Interviewer: A leucine sits at the end of a helix on our target, the antibiotic biosynthesis monooxygenase from Sphingomonadaceae, where a nanobody's CDR2 meets it.

The target is: MKIVIARAQVISDMREVFVGAAGACVAATRREPGCLAYDMYESLTEPGVFVAVEQWESEVAIDAHFLLPHTAAFLETAARCVTTPPLIEEYEASERRVR

The starting nanobody is: QVQLQESGGGLVQAGGSLRLSCVASGRLDSSFVNVWFRQAPGKERKFVAAILGDRTNAAESVKGRFTISRDNAKNTVHLQMNSLKPEDTAVYYCHSFNRRLLRFYWGKGTQVTVSS

This is the structural model for those sequences.
């Protein structure tokens, strides 16, 4: 199981554009085979900082996600909205436990 | 920085074939997704096909007719277009993006015209 955490600062006057595109991407991505969880959050203490938290069955599922047009559309919009390239962290998770 | 240059467009009769090429000036490593888009006059730009490593995806309207491929030695992405239809008439754009750095590159486009 793969976990992806992507963090970026959004340009303040682009926030509504970013949020609209992000919402469409979340809705489309959640319908993908191999997407276990996908959402985006805004920091409570750092306005404009957004974090995507993603859970994927495998690297294959992540690769398939990047081949889909809704992903390309979101990333192109996001690139116009962020101040710098996002910090992206990928983890291999051995086990998911619900507590 | 990456610069993209398309070639291979032109005029062809319906049922014919064309092979589009996109040469990149910078190295396209495994972080890059390569995409072809097309735009007909007065229409929005539409997805055609994408490649990441050895995995591909194509729009339903071109599946079975168009094949995207990548030649890593030549730093070139191809679109083989077979069984062309007048509806395929458009400017075709090469696009590459780095999924880690959110860096996006577009070619200038190449015209494909399919006559009936």
């Amino acid at each position: 199981m793969k976990i992806v955490i992507a963090r970026a600062q959004v340009i303040s006057d682009m926030r509504e554009v970013f949020v609209g595109a992000a919402g469409a991407c979340v809705a489309a991505t959640r319908r993908e085979p191999g997407c276990l969880a996908y959402d985006m959050y805004e920091s409570l203490t750092e306005p404009g900082v957004f974090v995507a938290v993603e859970q994927w069955e495998s690297e294959v599922a992540i690769d398939a996600h990047f081949l889909l047009p809704h992903t390309a559309a979101f990333l192109e919009t996001a690139a116009r909205c962020v101040t710098t390239p996002p910090l992206i962290e990928e983890y291999e998770a051995s086990e998911r436990r619900v507590r | 920085q990456v610069q993209l240059q398309e070639s291979g467009g032109g005029l062809v009769q319906a049922g014919g074939s064309l092979r589009l090429s996109c040469v990149a000036s910078g190295r396209l490593d495994s972080s890059f997704v390569n995409v072809w888009f097309r735009q007909a006059p007065g229409k929005e730009r539409k997805f055609v096909a994408a490649i990441l490593g050895d995995r591909t995806n194509a729009a339903e309207s071109v599946k079975g007719r168009f094949t995207i491929s990548r030649d890593n030695a030549k730093n070139t992405v191809h679109l083989q277009m077979n069984s062309l239809k007048p509806e395929d008439t458009a400017v075709y754009y090469c696009h590459s993006f780095n999924r880690r750095l959110l860096r996006f590159y577009w070619g200038k486009g190449t015209q494909v015209t399919v006559s009936s």

What surrounds that leucine?

Designer: It is L67, numbering each chain sequentially rather than by an antibody scheme. Nearby on the target are acidic D63 and nonpolar F66, then A72, L75 and A79 along another helix. Every substitution is in the binder, and the partners I name are the target's. All structures and outcomes are computer predictions based on a model's interface score, not measurements.

Interviewer: We begin with L52D and L102I. CDR2's L52 lies against D63 and L67, and CDR3's L102 against L75, A79 and P86.

Designer: The pair is far inferior by the score to the baseline, our best design so far. No reliable pose emerges. An aspartate beside D63 may be repelled, though L102I could contribute.

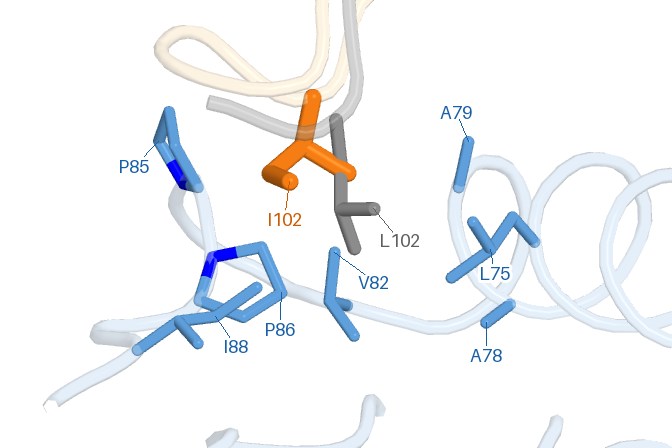
L102I near target L75, A79 and P86, with the old side chain gray, the new one orange and target residues blue. These views use one predicted model apiece and draw its polar contacts as dashes; some don't hold up in repeat predictions, and the text doesn't count them.

Interviewer: What about A50G and F97L? A50 in CDR2 touches L67, and F97 in CDR3 rests on A72 and L75.

Designer: Far inferior again, with the placement uncertain. Both substitutions shrink a nonpolar contact, which may leave too little packing.

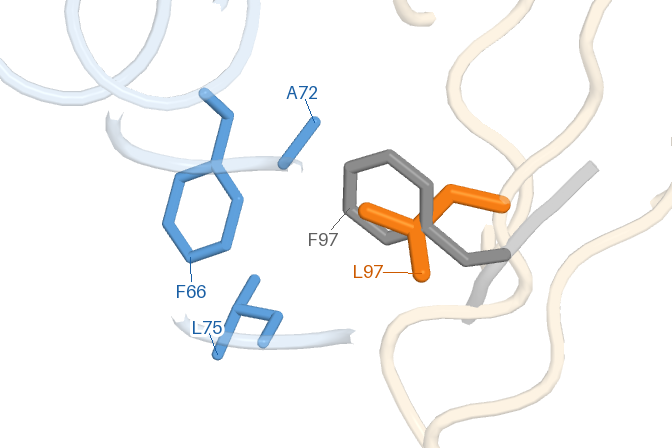
F97L beside target F66, A72 and L75.

Interviewer: Next, R55A with F97D. CDR2's R55 touches V60 and forms a salt bridge with D63.

Designer: By the score, that is inferior. A55 only grazes L67, and D97 finds no lasting partner. The lost bridge and a charge facing nonpolar residues are both plausible costs.

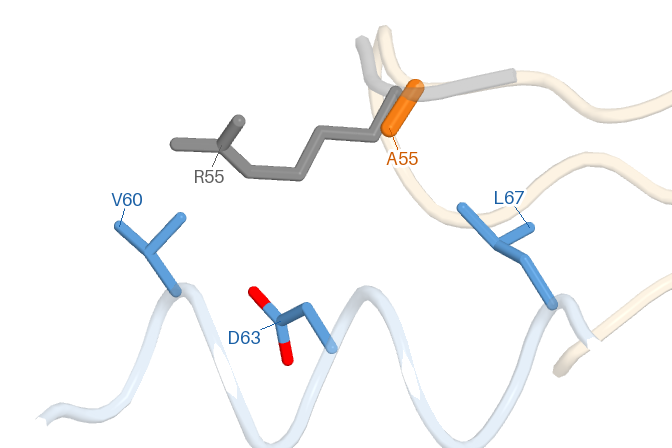
R55A with target V60, D63 and L67.

Interviewer: And R55I with F97Y, at those same contacts?

Designer: Also inferior. Y97 keeps A72 and L75 and adds a hydrogen bond to F66's backbone, while I55 leans on L67. Perhaps that bond cannot repay the missing salt bridge.

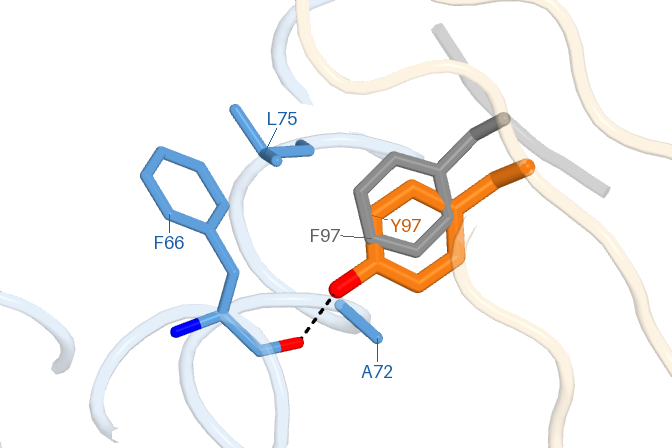
F97Y among target F66, A72 and L75.

Interviewer: Then I51F and F104Y? CDR2's I51 brushes L67, and CDR3's F104 covers L75, E76 and A79.

Designer: The score finds this inferior. Y104 loses E76, and framework W106 loses its hydrogen bond there. Binder L102 trades L75 for I88, and V33 gains F66. F51 still hardly touches the target, so any effect it has is probably indirect.

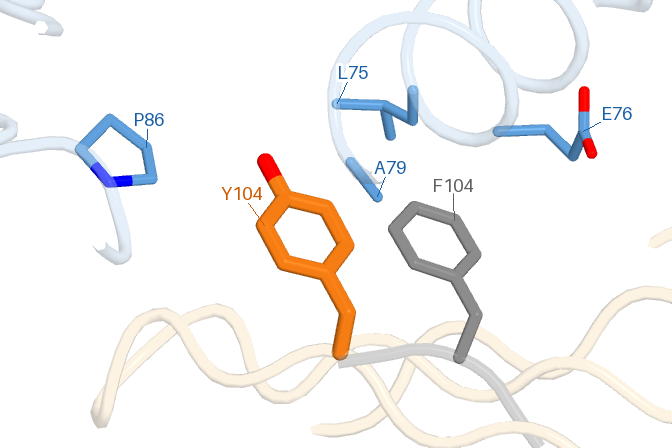
F104Y next to target L75, E76 and A79.

Interviewer: How do A50V and L52A fare? Both original residues touch L67.

Designer: They are far inferior, and the model cannot settle on a pose. Valine may crowd one side of L67 while alanine uncovers another.

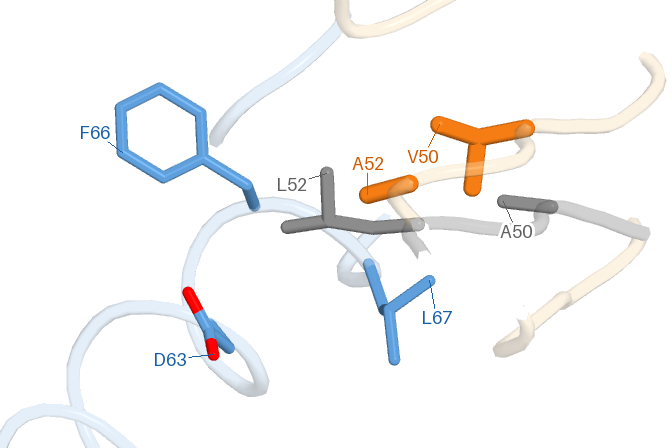
L52A and A50V by target D63, F66 and L67.

Interviewer: Now V33T, A50G, R55M and R99A. CDR1's V33 skims F66 and A50 meets L67. Both arginines bridge to D63, and CDR3's R99 also touches F66.

Designer: This step is far inferior by the score. T33 and G50 make only faint contact, M55 lies along D63, A64 and L67, and A99 meets F66 and L75. Binder R100 gains a bridge to E90, but both bridges to D63 vanish, a likely cost.

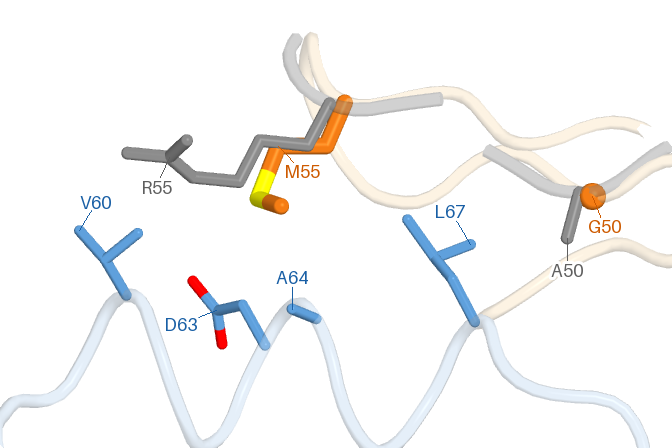
R55M and A50G near target D63, A64 and L67.

Interviewer: What of R100D and L101T in CDR3? R100 brushes P86 and I88, and L101 brushes P85.

Designer: The result is about level with the baseline, which stays. Both new residues remain at the fringe, presumably why even a charge reversal is tolerated.

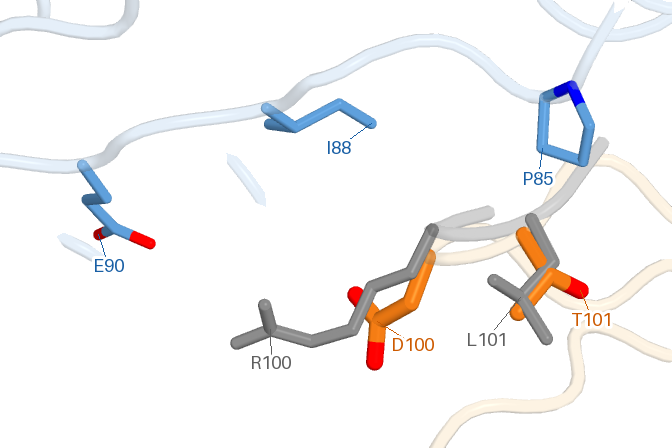
R100D and L101T with target P85, I88 and E90.

Interviewer: Consider L52M, R55K, R99Q and L101D. The first three positions all contact D63, while L101 is peripheral.

Designer: Together they are far inferior. M52 keeps leucine's partners, K55 still bridges to D63, and D101 stays marginal. Q99, however, loses its bridge and most of its contact with F66, which may matter. Binder L102 also leaves L75, and W106 loses its bond to E76.

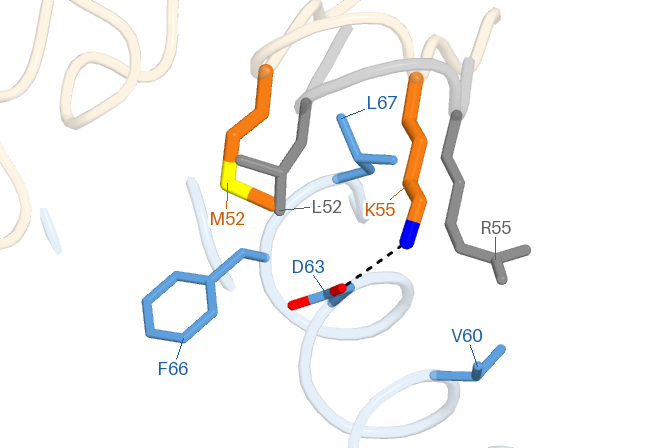
L52M and R55K beside target D63 and L67.

Interviewer: And A50Y with I51M, where alanine packs against L67 and isoleucine just reaches it?

Designer: Far inferior by the score, with no trustworthy pose. There may be no room for a ring at 50, although I51M is not cleared.

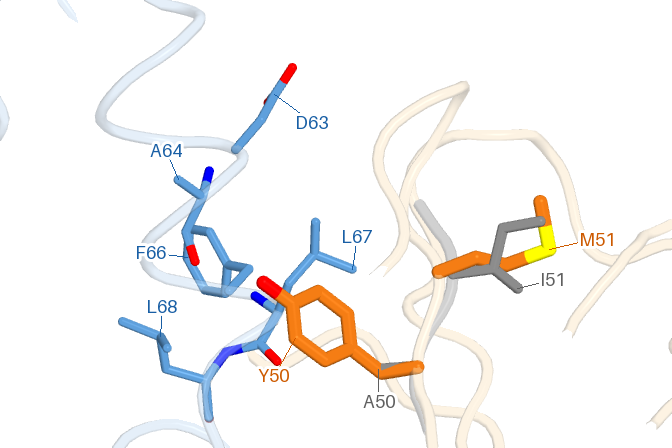
A50Y and I51M laid onto the earlier design's pose, near target F66, L67 and L68.

Interviewer: What about I51L and R100T? The old residues only skim L67, and P86 and I88, respectively.

Designer: The outcome is far inferior. The new residues skim the same partners, and binder W106 loses its bond to E76. The contacts don't explain so large a drop. Since position 100 tolerated aspartate, I suspect I51 helps shape CDR2.

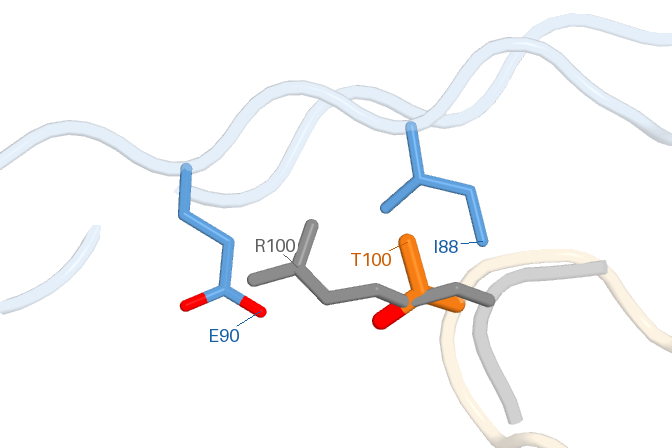
R100T near target I88 and E90.

Interviewer: Next come G53K and L101T. CDR2's G53 has no regular partner, and L101 grazes P85.

Designer: This is superior by the score and becomes the baseline, carrying both forward. K53 packs against D63 and forms a salt bridge with it, while T101 falls out of contact. Binder V33 gains F66, L102 swaps L75 for I88, and F104 and W106 lose their packing and hydrogen bond, respectively, with E76. L101T was part of a level step earlier, so the lysine is the likelier cause.

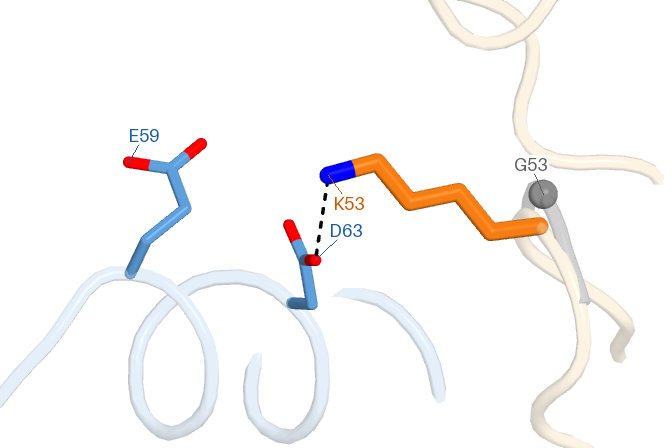
G53K with target E59 and D63.

Interviewer: Then N57Y and F104L? CDR2's N57 touches L67 and hydrogen-bonds to its backbone, and F104 now rests on L75 and A79.

Designer: Superior, so both enter the baseline. Y57 gives up the hydrogen bond but spreads across L67, L68 and P69, and L104 keeps both partners. Binder R99 adds a bridge to E59, and L102 regains L75. Broader packing or the extra bridge could explain it.

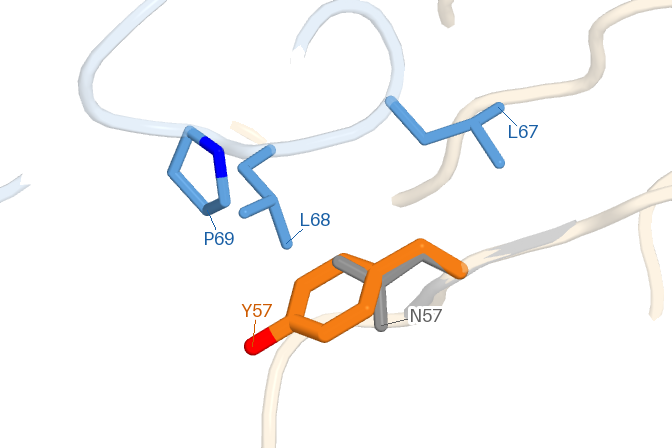
N57Y against target L67, L68 and P69.

Interviewer: Now N34T, Y57N, N98D and L102G. N34 in CDR1 and N98 in CDR3 have no steady partners, Y57 spans L67 to P69, and L102 meets L75, P86 and I88.

Designer: The score rates this superior, and all four are kept. N57 recovers its backbone bond, T34 and D98 stay out of contact, and G102 barely reaches the target. Binder V35, F37 and F47 all gain A72, though L104 loses L75. The nanobody may be seating differently, but no single substitution can take the credit.

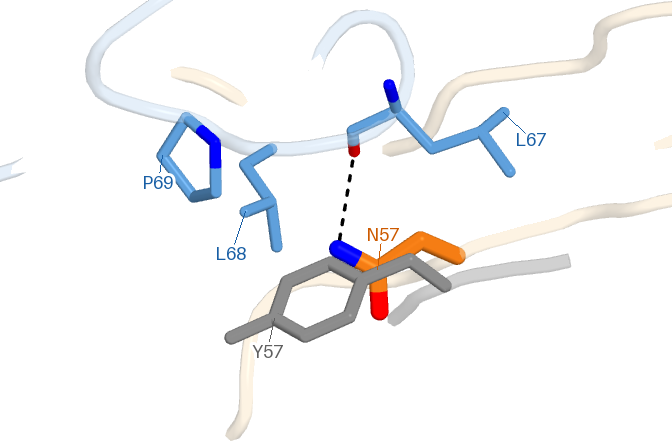
Y57N by target L67, L68 and P69.

Interviewer: How about A50F and H95Y? A50 still touches L67, and CDR3's H95 lies on E76.

Designer: They are far inferior, with no dependable placement. Every replacement of A50, smaller or larger, has accompanied a large drop. That suggests a snug fit, though none is tested alone.

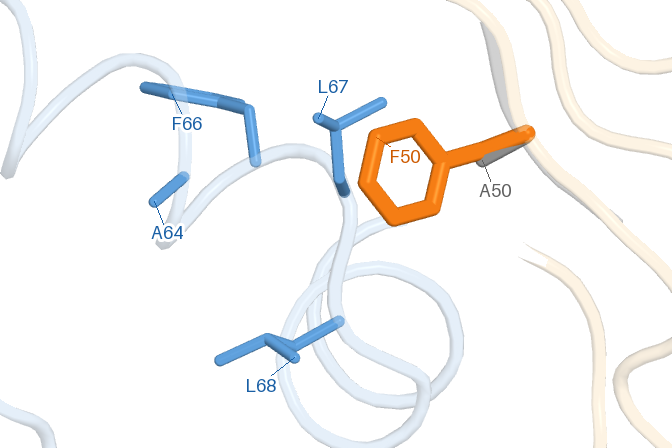
A50F laid onto the earlier design's pose, near target F66, L67 and L68.

Interviewer: And I51L with F97L? I51 brushes L67, while F97 now reaches F66, L75 and I88.

Designer: By the score, inferior. L51 remains marginal, and L97 keeps only F66. Leucine seems too small to span that patch, although I51L may share the blame.

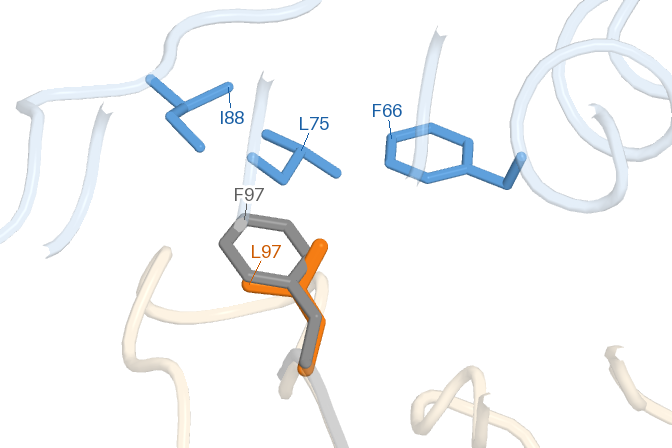
F97L among target F66, L75 and I88.

Interviewer: What happens with L52R and R55K? L52 lies on D63 and L67, and R55 now only skims V60, D63 and L67.

Designer: That is inferior to the baseline. R52 bridges to D63 but leaves L67, binder K53 loses D63 altogether, and K55 merely grazes L67. The arginine apparently displaces an existing bridge while giving up nonpolar packing.

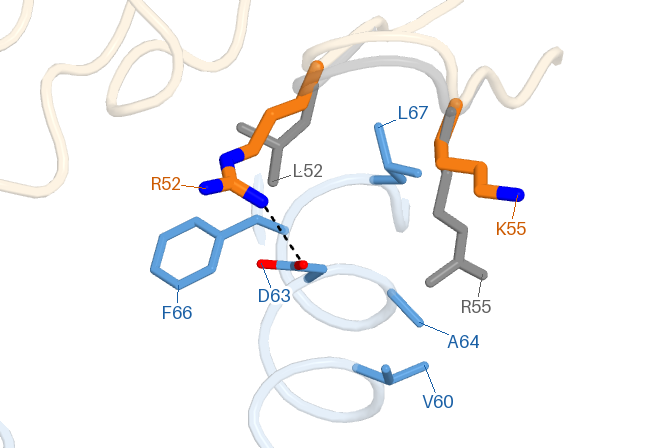
L52R and R55K near target D63, F66 and L67.

Interviewer: Which design is best overall?

Designer: The one from the step that included L102G. It is far superior to the start by the score, with a confidently predicted interface. It carries N34T, G53K, N98D, L101T, L102G and F104L, with 57 back to asparagine.

Its sequence is: QVQLQESGGGLVQAGGSLRLSCVASGRLDSSFVTVWFRQAPGKERKFVAAILKDRTNAAESVKGRFTISRDNAKNTVHLQMNSLKPEDTAVYYCHSFDRRTGRLYWGKGTQVTVSS

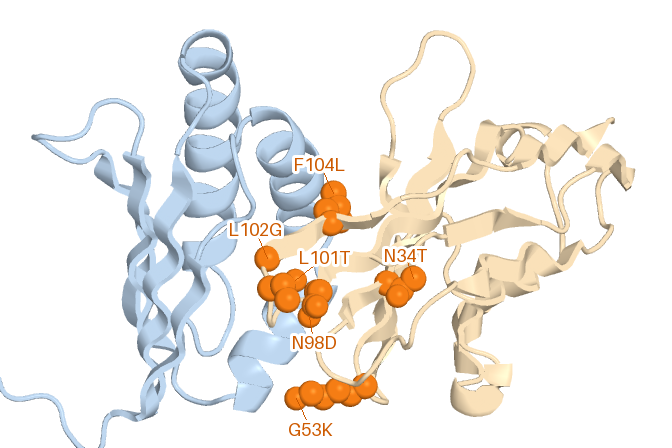
The whole final complex, with the target pale blue, the binder pale orange and side chains that differ from the start as orange spheres.

Interviewer: So what does this target want from a binder?

Designer: The predictions favor positive side chains at its acidic patch: binder K53 on D63, and R99 on both E59 and D63. Around target L67, they favor small A50 and nonpolar L52, with N57 bonding to the backbone, though tyrosine also serves at 57. Aromatic F97 spans target F66, L75 and I88, while binder V35, F37 and F47 enclose A72, and L104 covers A79.

Substitutions came in groups, so the cautions are inferences. The predictions argue against resizing A50, putting charge at 52 or 97, shrinking F97, removing the bridges to D63, or replacing I51 despite its slight contact. Position 101 looks more forgiving, and threonine suits it well enough.